Target, a putative flavin-nucleotide-binding protein from Halobacteria (possibly one domain of it): MTDTWYGHTMAADEIAEFLNEQATGVLCLSKDRRAYGIPMSFAYDADEERAIMDLGFADDSKKREFLETTDEVCLTVYEWDGPHDWTSVVLSGSFEPLSESDVDDDLEAWYYRVAKDIDVSAGDVDLEWYELRAAELSGVALSE

Starting design, a 64-residue minibinder: SFYDQLSPEDIEKIVQQVRHKVRVLFKHEYPGLSDEEIDRMVDEYMETPEGEAEVDYAVYKALL

Co-folded model of the target and the binder:
């Protein structure tokens, strides 16, 4: 007999739908046992099992400093509407820059439609495209 | 204000990044409009409360 008292494990299509509905979460980075979590918009590509982000940096970017020392990043996405209505998705894996050839006009337009928000750069640095490829992806939801 | 922590040049660069996103979205939504018509729509959007709020949030994010 198997009873679940805290929700169900989400199927892949449920996870993809939730990620793209929310399209914002916390990107978790680390440096020297210090954590740095930042709000980050993304678009989730279910076919490739990856989250796409367009990252901005400043001249003295803490984000870049932490990113360069983080082997595996984590993206956590969470919605809470009470103890009987919540969703939690955690995605972790490799976080690698994309080249200009990896991001054509169609991908960029799709990203802006899904993410709805942007990161930005200041100073003499440009936006940089990244992908978070899922090595681990889990989702749990409860809706009563 | 977060604006006080950025140079006018950085603020202008941030505004142009928000404008670029809005332009891409409008070109996708209205593929039959000319570039001039799209640019006019972008200009109008940037002056709405929604456009101003996008810039405000982008300015905050530039400091993270």
């Amino acid at each position: 007999m198997t009873d679940t008292w805290y929700g169900h494990t989400m199927a892949a299509d449920e996870i993809a739908e939730f990620l793209n509905e929310q399209a914002t979460g916390v990107l978790c980075l680390s440096k020297d046992r210090r954590a740095y979590g930042i709000p980050m918009s993304f678009a989730y590509d279910a076919d490739e099992e990856r989250a796409i982000m367009d990252l901005g940096f400043a001249d003295d970017s803490k984000k870049r400093e932490f990113l360069e020392t983080t082997d595996e990043v984590c993206l956590t996405v969470y919605e809470w509407d009470g103890p009987h209505d919540w969703t939690s998705v955690v995605l972790s894996g490799s976080f690698e820059p994309l080249s200009e050839s990896d991001v054509d006009d169609d991908l960029e337009a799709w990203y802006y439609r899904v993410a709805k928000d942007i990161d930005v750069s200041a100073g003499d640095v440009d936006l940089e495209w990244y992908e978070l490829r899922a090595a681990e992806l889990s989702g749990v939801a409860l809706s009563e | 204000s977060f604006y006080d922590q950025l140079s006018p040049e950085d603020i202008e660069k941030i505004v142009q990044q928000v404008r670029h996103k809005v332009r891409v979205l409008f070109k996708h939504e209205y593929p039959g409009l000319s570039d001039e018509e799209i640019d006019r729509m972008v200009d109008e959007y940037m002056e709405t409360p929604e456009g101003e709020a996008e810039v405000d949030y982008a300015v905050y994010k530039a400091l993270l």

The site comprises a target helix bearing Glu108, Ala109, Tyr112 and Arg113, and a loop running from Asp117 to Leu127. The binder meets it with helices 1 and 3. Below, residues numbered above 100 are the target's, and the rest are the binder's unless noted. All structures and effects on binding are computed, not measured.

## Candidate 1: positions 10 and 64

With Asp10→Thr/Leu64→Phe, predicted binding holds about steady. Asp10 rests on Ala122 and hydrogen-bonds to the Gly123 backbone, while Thr only grazes Gly123. Phe64 loses the terminal leucine's contacts with the target's Tyr36 and Pro39, and the pose shifts. Those contacts appear dispensable, but neither mutation is kept.

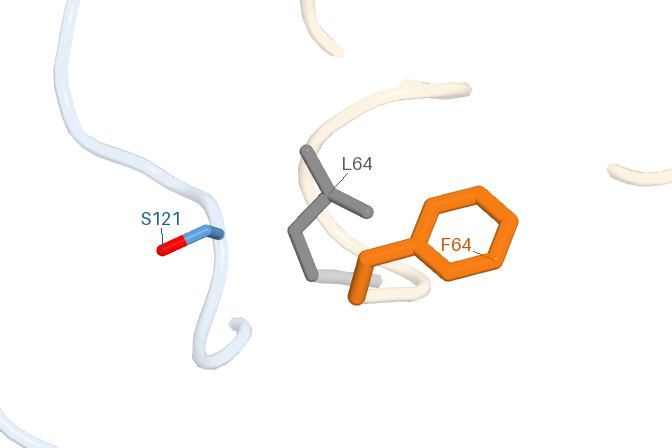
Leu64→Phe near Ser121, with the old binder overlaid on the new pose; old side chains are gray, new ones orange and target residues blue. Throughout, dashed lines are the polar contacts of just the one model drawn; only those that persist from model to model count as bonds in the text.

## Candidate 2: positions 28 and 57

As a result of His28→Phe/Tyr57→Phe, predicted affinity is essentially unchanged. Phe28 still lies against Arg113 but cannot make the histidine's hydrogen bond, and Phe57 leans on Asp117 as Tyr does. The starting design remains the parent sequence.

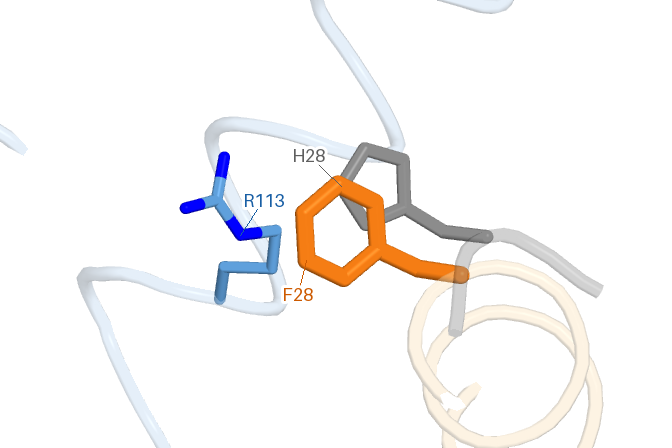
His28→Phe beside Arg113.

## Candidate 3: positions 17 and 62

Benchmarked against the parent sequence, Gln17→Phe/Ala62→Ser ranks higher for predicted binding. In helix 1, Gln17 touches Val120 and Ser121 and hydrogen-bonds to the latter's backbone. Phe instead reaches Ile118, Val120, Val125 and Leu127, a greasy cluster well suited to an aromatic ring.

At the end of helix 3, Ala62 makes little contact, whereas Ser settles against Ser121 and forms a backbone-to-backbone hydrogen bond with Ala122. Tyr57 also gains a hydrogen bond to Asp117. Either mutation could be responsible, and both carry forward.

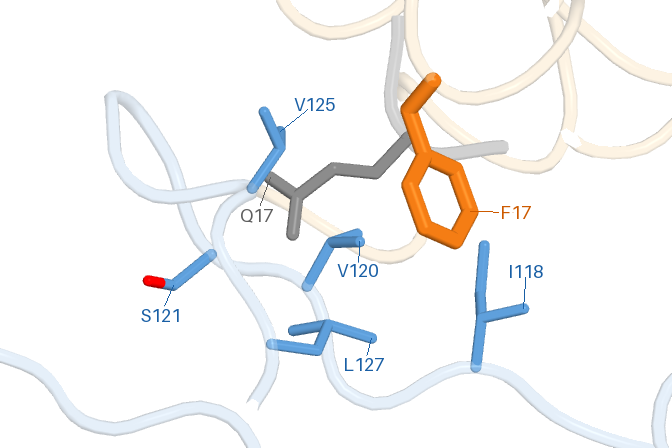
Gln17→Phe among Ile118, Val120, Ser121, Val125 and Leu127.

## Candidate 4: positions 10 and 14

Given Asp10→Gly/Ile14→Leu, the model expects greatly diminished binding and finds no reliable pose. In the parent sequence, Asp10 touches Gly123 and Ile14 only brushes Val125, which hardly explains such a loss. Glycine may destabilize helix 1, or leucine may fit the binder's own packing poorly.

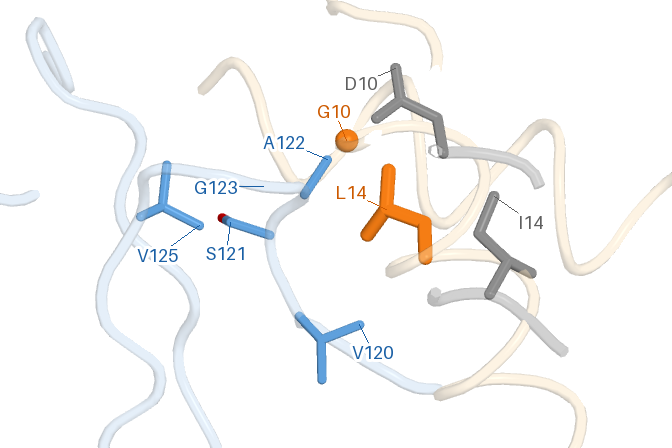
Asp10→Gly/Ile14→Leu beside the loop residues Val120 to Gly123 and Val125.

## Candidate 5: positions 28 and 60

With His28→Ser/Tyr60→Phe, predicted binding improves. Ser28 gives up the histidine's contact with Ala109 but keeps a hydrogen bond to Arg113, so a small hydroxyl seems sufficient here. Position 60, in helix 3, has no lasting target contact as either residue. The contacts do not explain the gain, and both mutations enter the parent sequence.

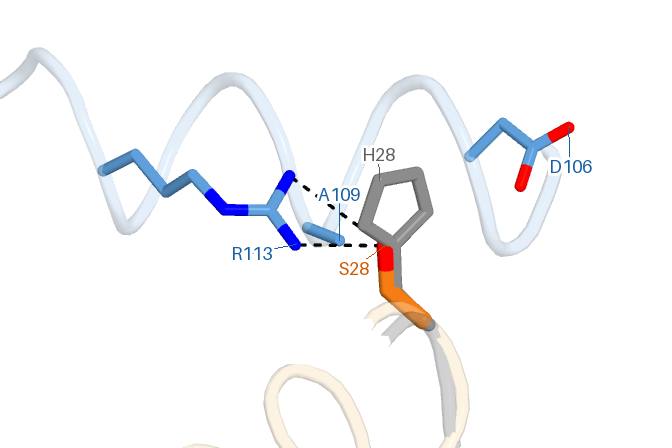
His28→Ser with Asp106, Ala109 and Arg113.

## Candidate 6: positions 2 and 13

As a result of Phe2→Leu/Lys13→His, predicted affinity decreases sharply. Lys13 extends from helix 1 to hydrogen-bond with the Gly123 backbone and lie along Val125, whereas the shorter His just skims Val125. Position 2 stays off the interface, but it could matter to the binder's fold, so the loss cannot be pinned on His13.

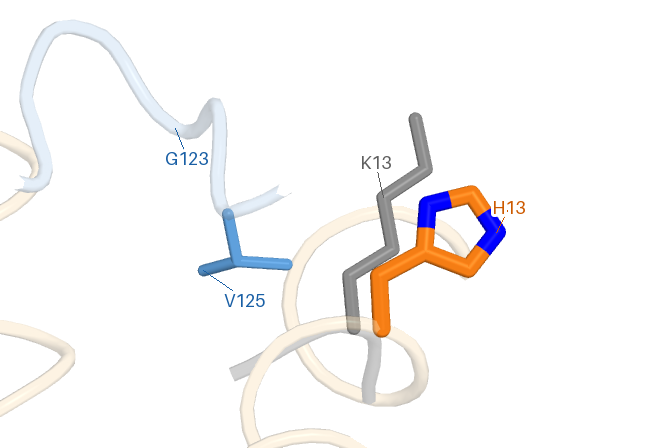
Lys13→His near Gly123 and Val125.

## Candidate 7: positions 13 and 18

Against the parent sequence, Lys13→His/Val18→Phe ranks far lower for predicted binding. This time His13 is well engaged, bonding to the backbones of Asp124 and Val125. Val18 has no consistent target contact, and Phe adds only a glancing one with Ile118. Meanwhile Phe17 loses Val125 and Leu25 loses Ala109, suggesting that the extra ring disturbs how helix 1 sits.

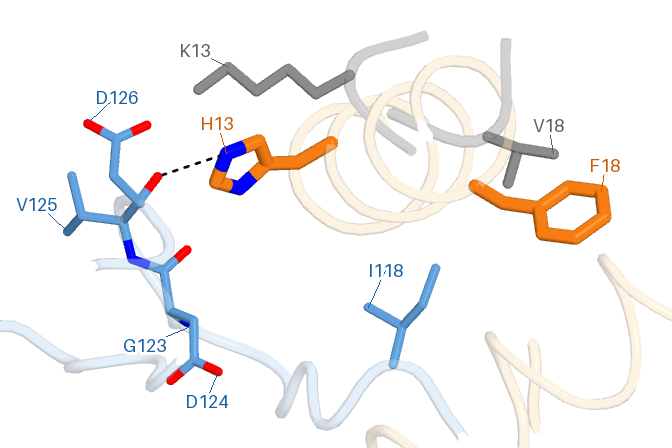
Lys13→His/Val18→Phe with Ile118 and Gly123 to Asp126.

## Candidate 8: positions 10 and 57

Given Asp10→Lys/Tyr57→Leu, the model expects diminished binding. Lys10 still touches Gly123 and adds a hydrogen bond to the Ala122 backbone, but Lys13 loses its hold on the loop. Leu57 has no hydroxyl to offer Asp117 and loses contact with the target. Either loss could outweigh the new bond.

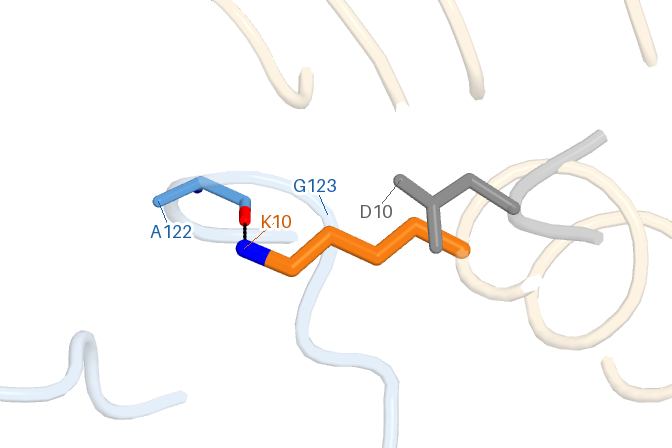
Asp10→Lys beside Ala122 and Gly123.

## Candidate 9: positions 17 and 62

With Phe17→Asn/Ser62→Val, predicted binding weakens severely, and no dependable pose emerges. A short polar Asn is a poor substitute for a ring in the hydrophobic cluster. Branched Val may also crowd the spot where Ser62 approaches the Ala122 backbone. Their separate effects are unknown.

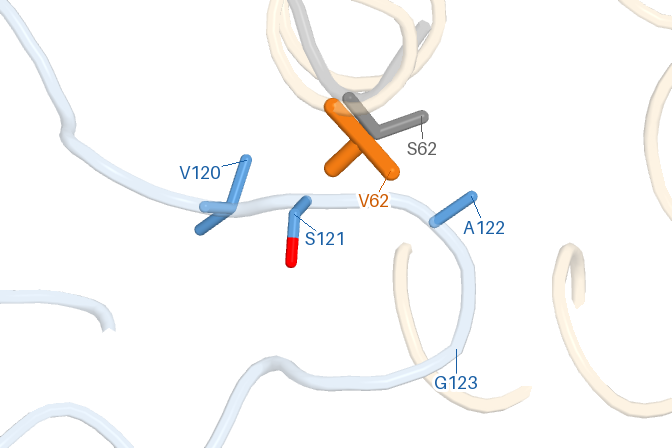
Ser62→Val, overlaid on the parent sequence's pose, with Val120 to Gly123.

## Candidate 10: positions 14 and 62

As a result of Ile14→Val/Ser62→Asn, predicted affinity decreases. Val14, like Ile, scarcely reaches Val125. Asn62 bonds to the Val120 backbone and touches Gly123, but gives up the serine's contacts with Ser121 and Ala122. Leu6, Asp10 and Lys13 lose loop contacts too, so the larger side chain may be displacing the loop.

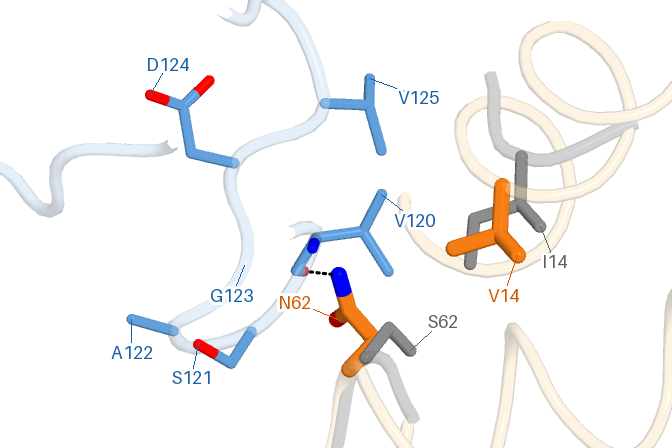
Ile14→Val/Ser62→Asn along Val120 to Val125.

## Candidate 11: positions 20 and 57

Compared with the parent sequence, His20→Arg/Tyr57→Leu ranks much lower for predicted binding, without a credible pose. His20 in helix 1 hydrogen-bonds to Glu108, and Tyr57 to Asp117, so both of these acidic residues have their partners changed. Arg could pair with glutamate in principle, but may be too long here. Leu57 also appears in the milder loss of candidate 8, hinting that Arg20 adds harm.

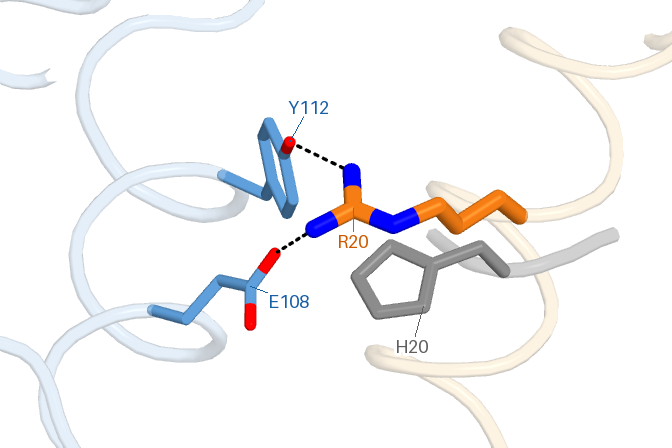
His20→Arg near Glu108 and Tyr112.

## Candidate 12: positions 13 and 58

Given Lys13→His/Ala58→Ile, the model expects improved binding. Ala58, in helix 3, hardly reaches Ile118 and Val120, while Ile packs against both, plausibly filling a gap beside Phe17. Lys61 also gains a hydrogen bond to the Ile118 backbone.

His13 loses the lysine's bond to Gly123 and only brushes Val125, making Ile58 the likelier source of the gain, though it is never tested alone. Evidently His13 is tolerable in this setting, despite candidates 6 and 7. Both mutations join the parent sequence.

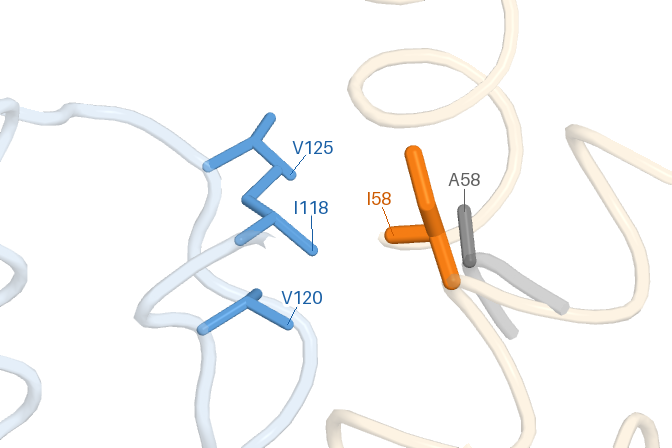
Ala58→Ile with Ile118, Val120 and Val125.

## Candidate 13: positions 24 and 62

With Val24→Phe/Ser62→Leu, predicted binding weakens drastically, leaving no trustworthy pose. Val24 nestles against Glu108, Ala109 and Tyr112 on the target helix. Ser62 now touches Val120 and Ser121 and bonds to the backbones of Ala122 and Gly123. Both spots look snug, so added bulk at either could push the proteins apart.

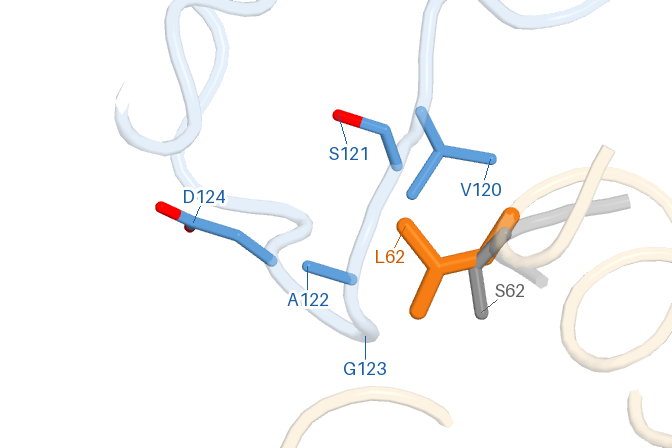
Ser62→Leu, overlaid on the parent sequence's pose, with Val120 to Asp124.

## Candidate 14: positions 17 and 62

As a result of Phe17→Gln/Ser62→Val, predicted affinity falls steeply. Gln17 touches Val120 and Leu127 but misses the ring's partners Ile118 and Val125. Val62 rests on Ser121 and Ala122 without either of the serine's hydrogen bonds. As in candidate 9, poorer hydrophobic cover and a poorer loop fit are both plausible causes.

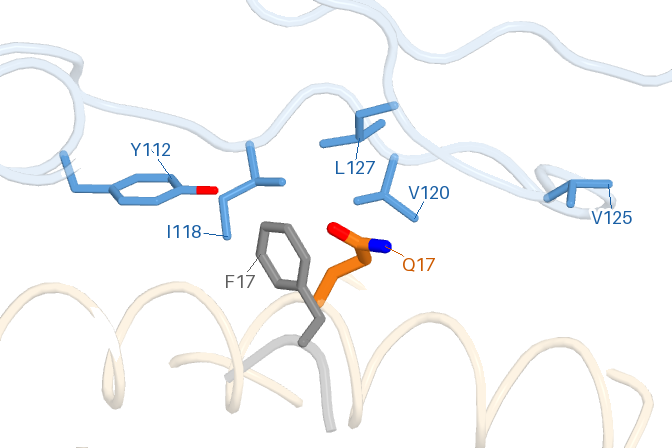
Phe17→Gln with Tyr112, Ile118, Val120, Val125 and Leu127.

## Candidate 15: positions 17 and 21

Benchmarked against the parent sequence, Phe17→Val/Lys21→Glu ranks far lower for predicted binding, and its pose is uncertain. Val is hydrophobic but probably too short to span Ile118, Val125 and Leu127. Lys21 in helix 1 lies against Tyr112, and Glu both shortens that side chain and brings negative charge to an already acidic site.

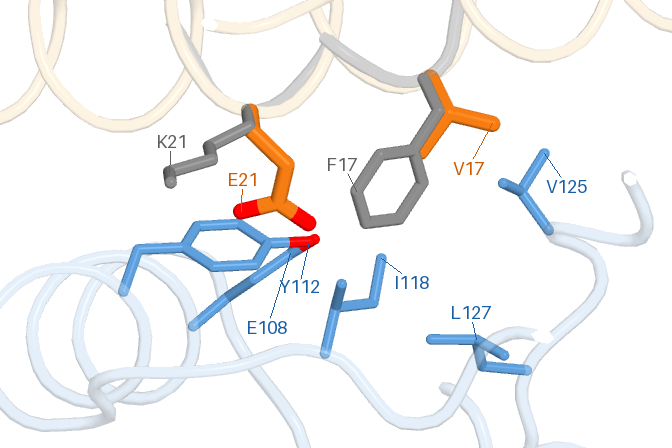
Phe17→Val/Lys21→Glu, overlaid on the parent sequence's pose, with Glu108, Tyr112, Ile118, Val125 and Leu127.

## Candidate 16: positions 21 and 62

Given Lys21→Arg/Ser62→Ala, the model expects much weaker binding. Arg21 keeps Tyr112 and adds Ile118. Ala62 bonds to Ala122 and Gly123 through its backbone but no longer packs against Val120 or Ser121. These modest changes do not fully explain the drop; the missing hydroxyl or the bulkier charged group could each contribute.

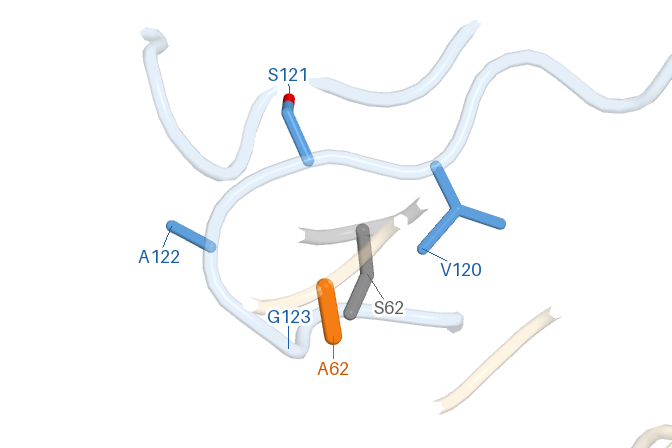
Ser62→Ala beside Val120 to Gly123.

## The final design and the site

Candidate 12 is the best overall, carrying Lys13→His/Gln17→Phe/His28→Ser/Ala58→Ile/Tyr60→Phe/Ala62→Ser. Its predicted binding is far better than the starting design's, and its interface is modelled with confidence.

Final sequence: SFYDQLSPEDIEHIVQFVRHKVRVLFKSEYPGLSDEEIDRMVDEYMETPEGEAEVDYIVFKSLL

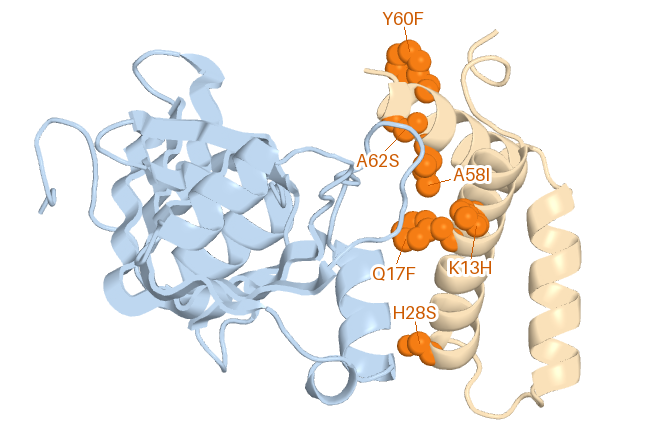
The final complex, with the target pale blue, the binder pale orange and side chains that differ from the start as orange spheres.

The predictions favor hydrophobic cover for the target loop, with an aromatic Phe17 against Ile118, Val125 and Leu127, and an aliphatic Ile58 against Ile118 and Val120. They also favor a small, polar Ser62 close to the loop backbone. Along the target helix, Lys21, Val24 and Leu25 pack around Tyr112. Polar partners complete the interface: His20 for Glu108, Ser28 for Arg113, and Tyr57 plus a Lys61 salt bridge for Asp117.

Because every mutation comes paired with another, the cautions are provisional. The predictions argue against smaller or polar residues at 17, replacing Ser62 or Lys21, rings at 18 or 24, Arg at 20, Leu at 57 and Gly at 10.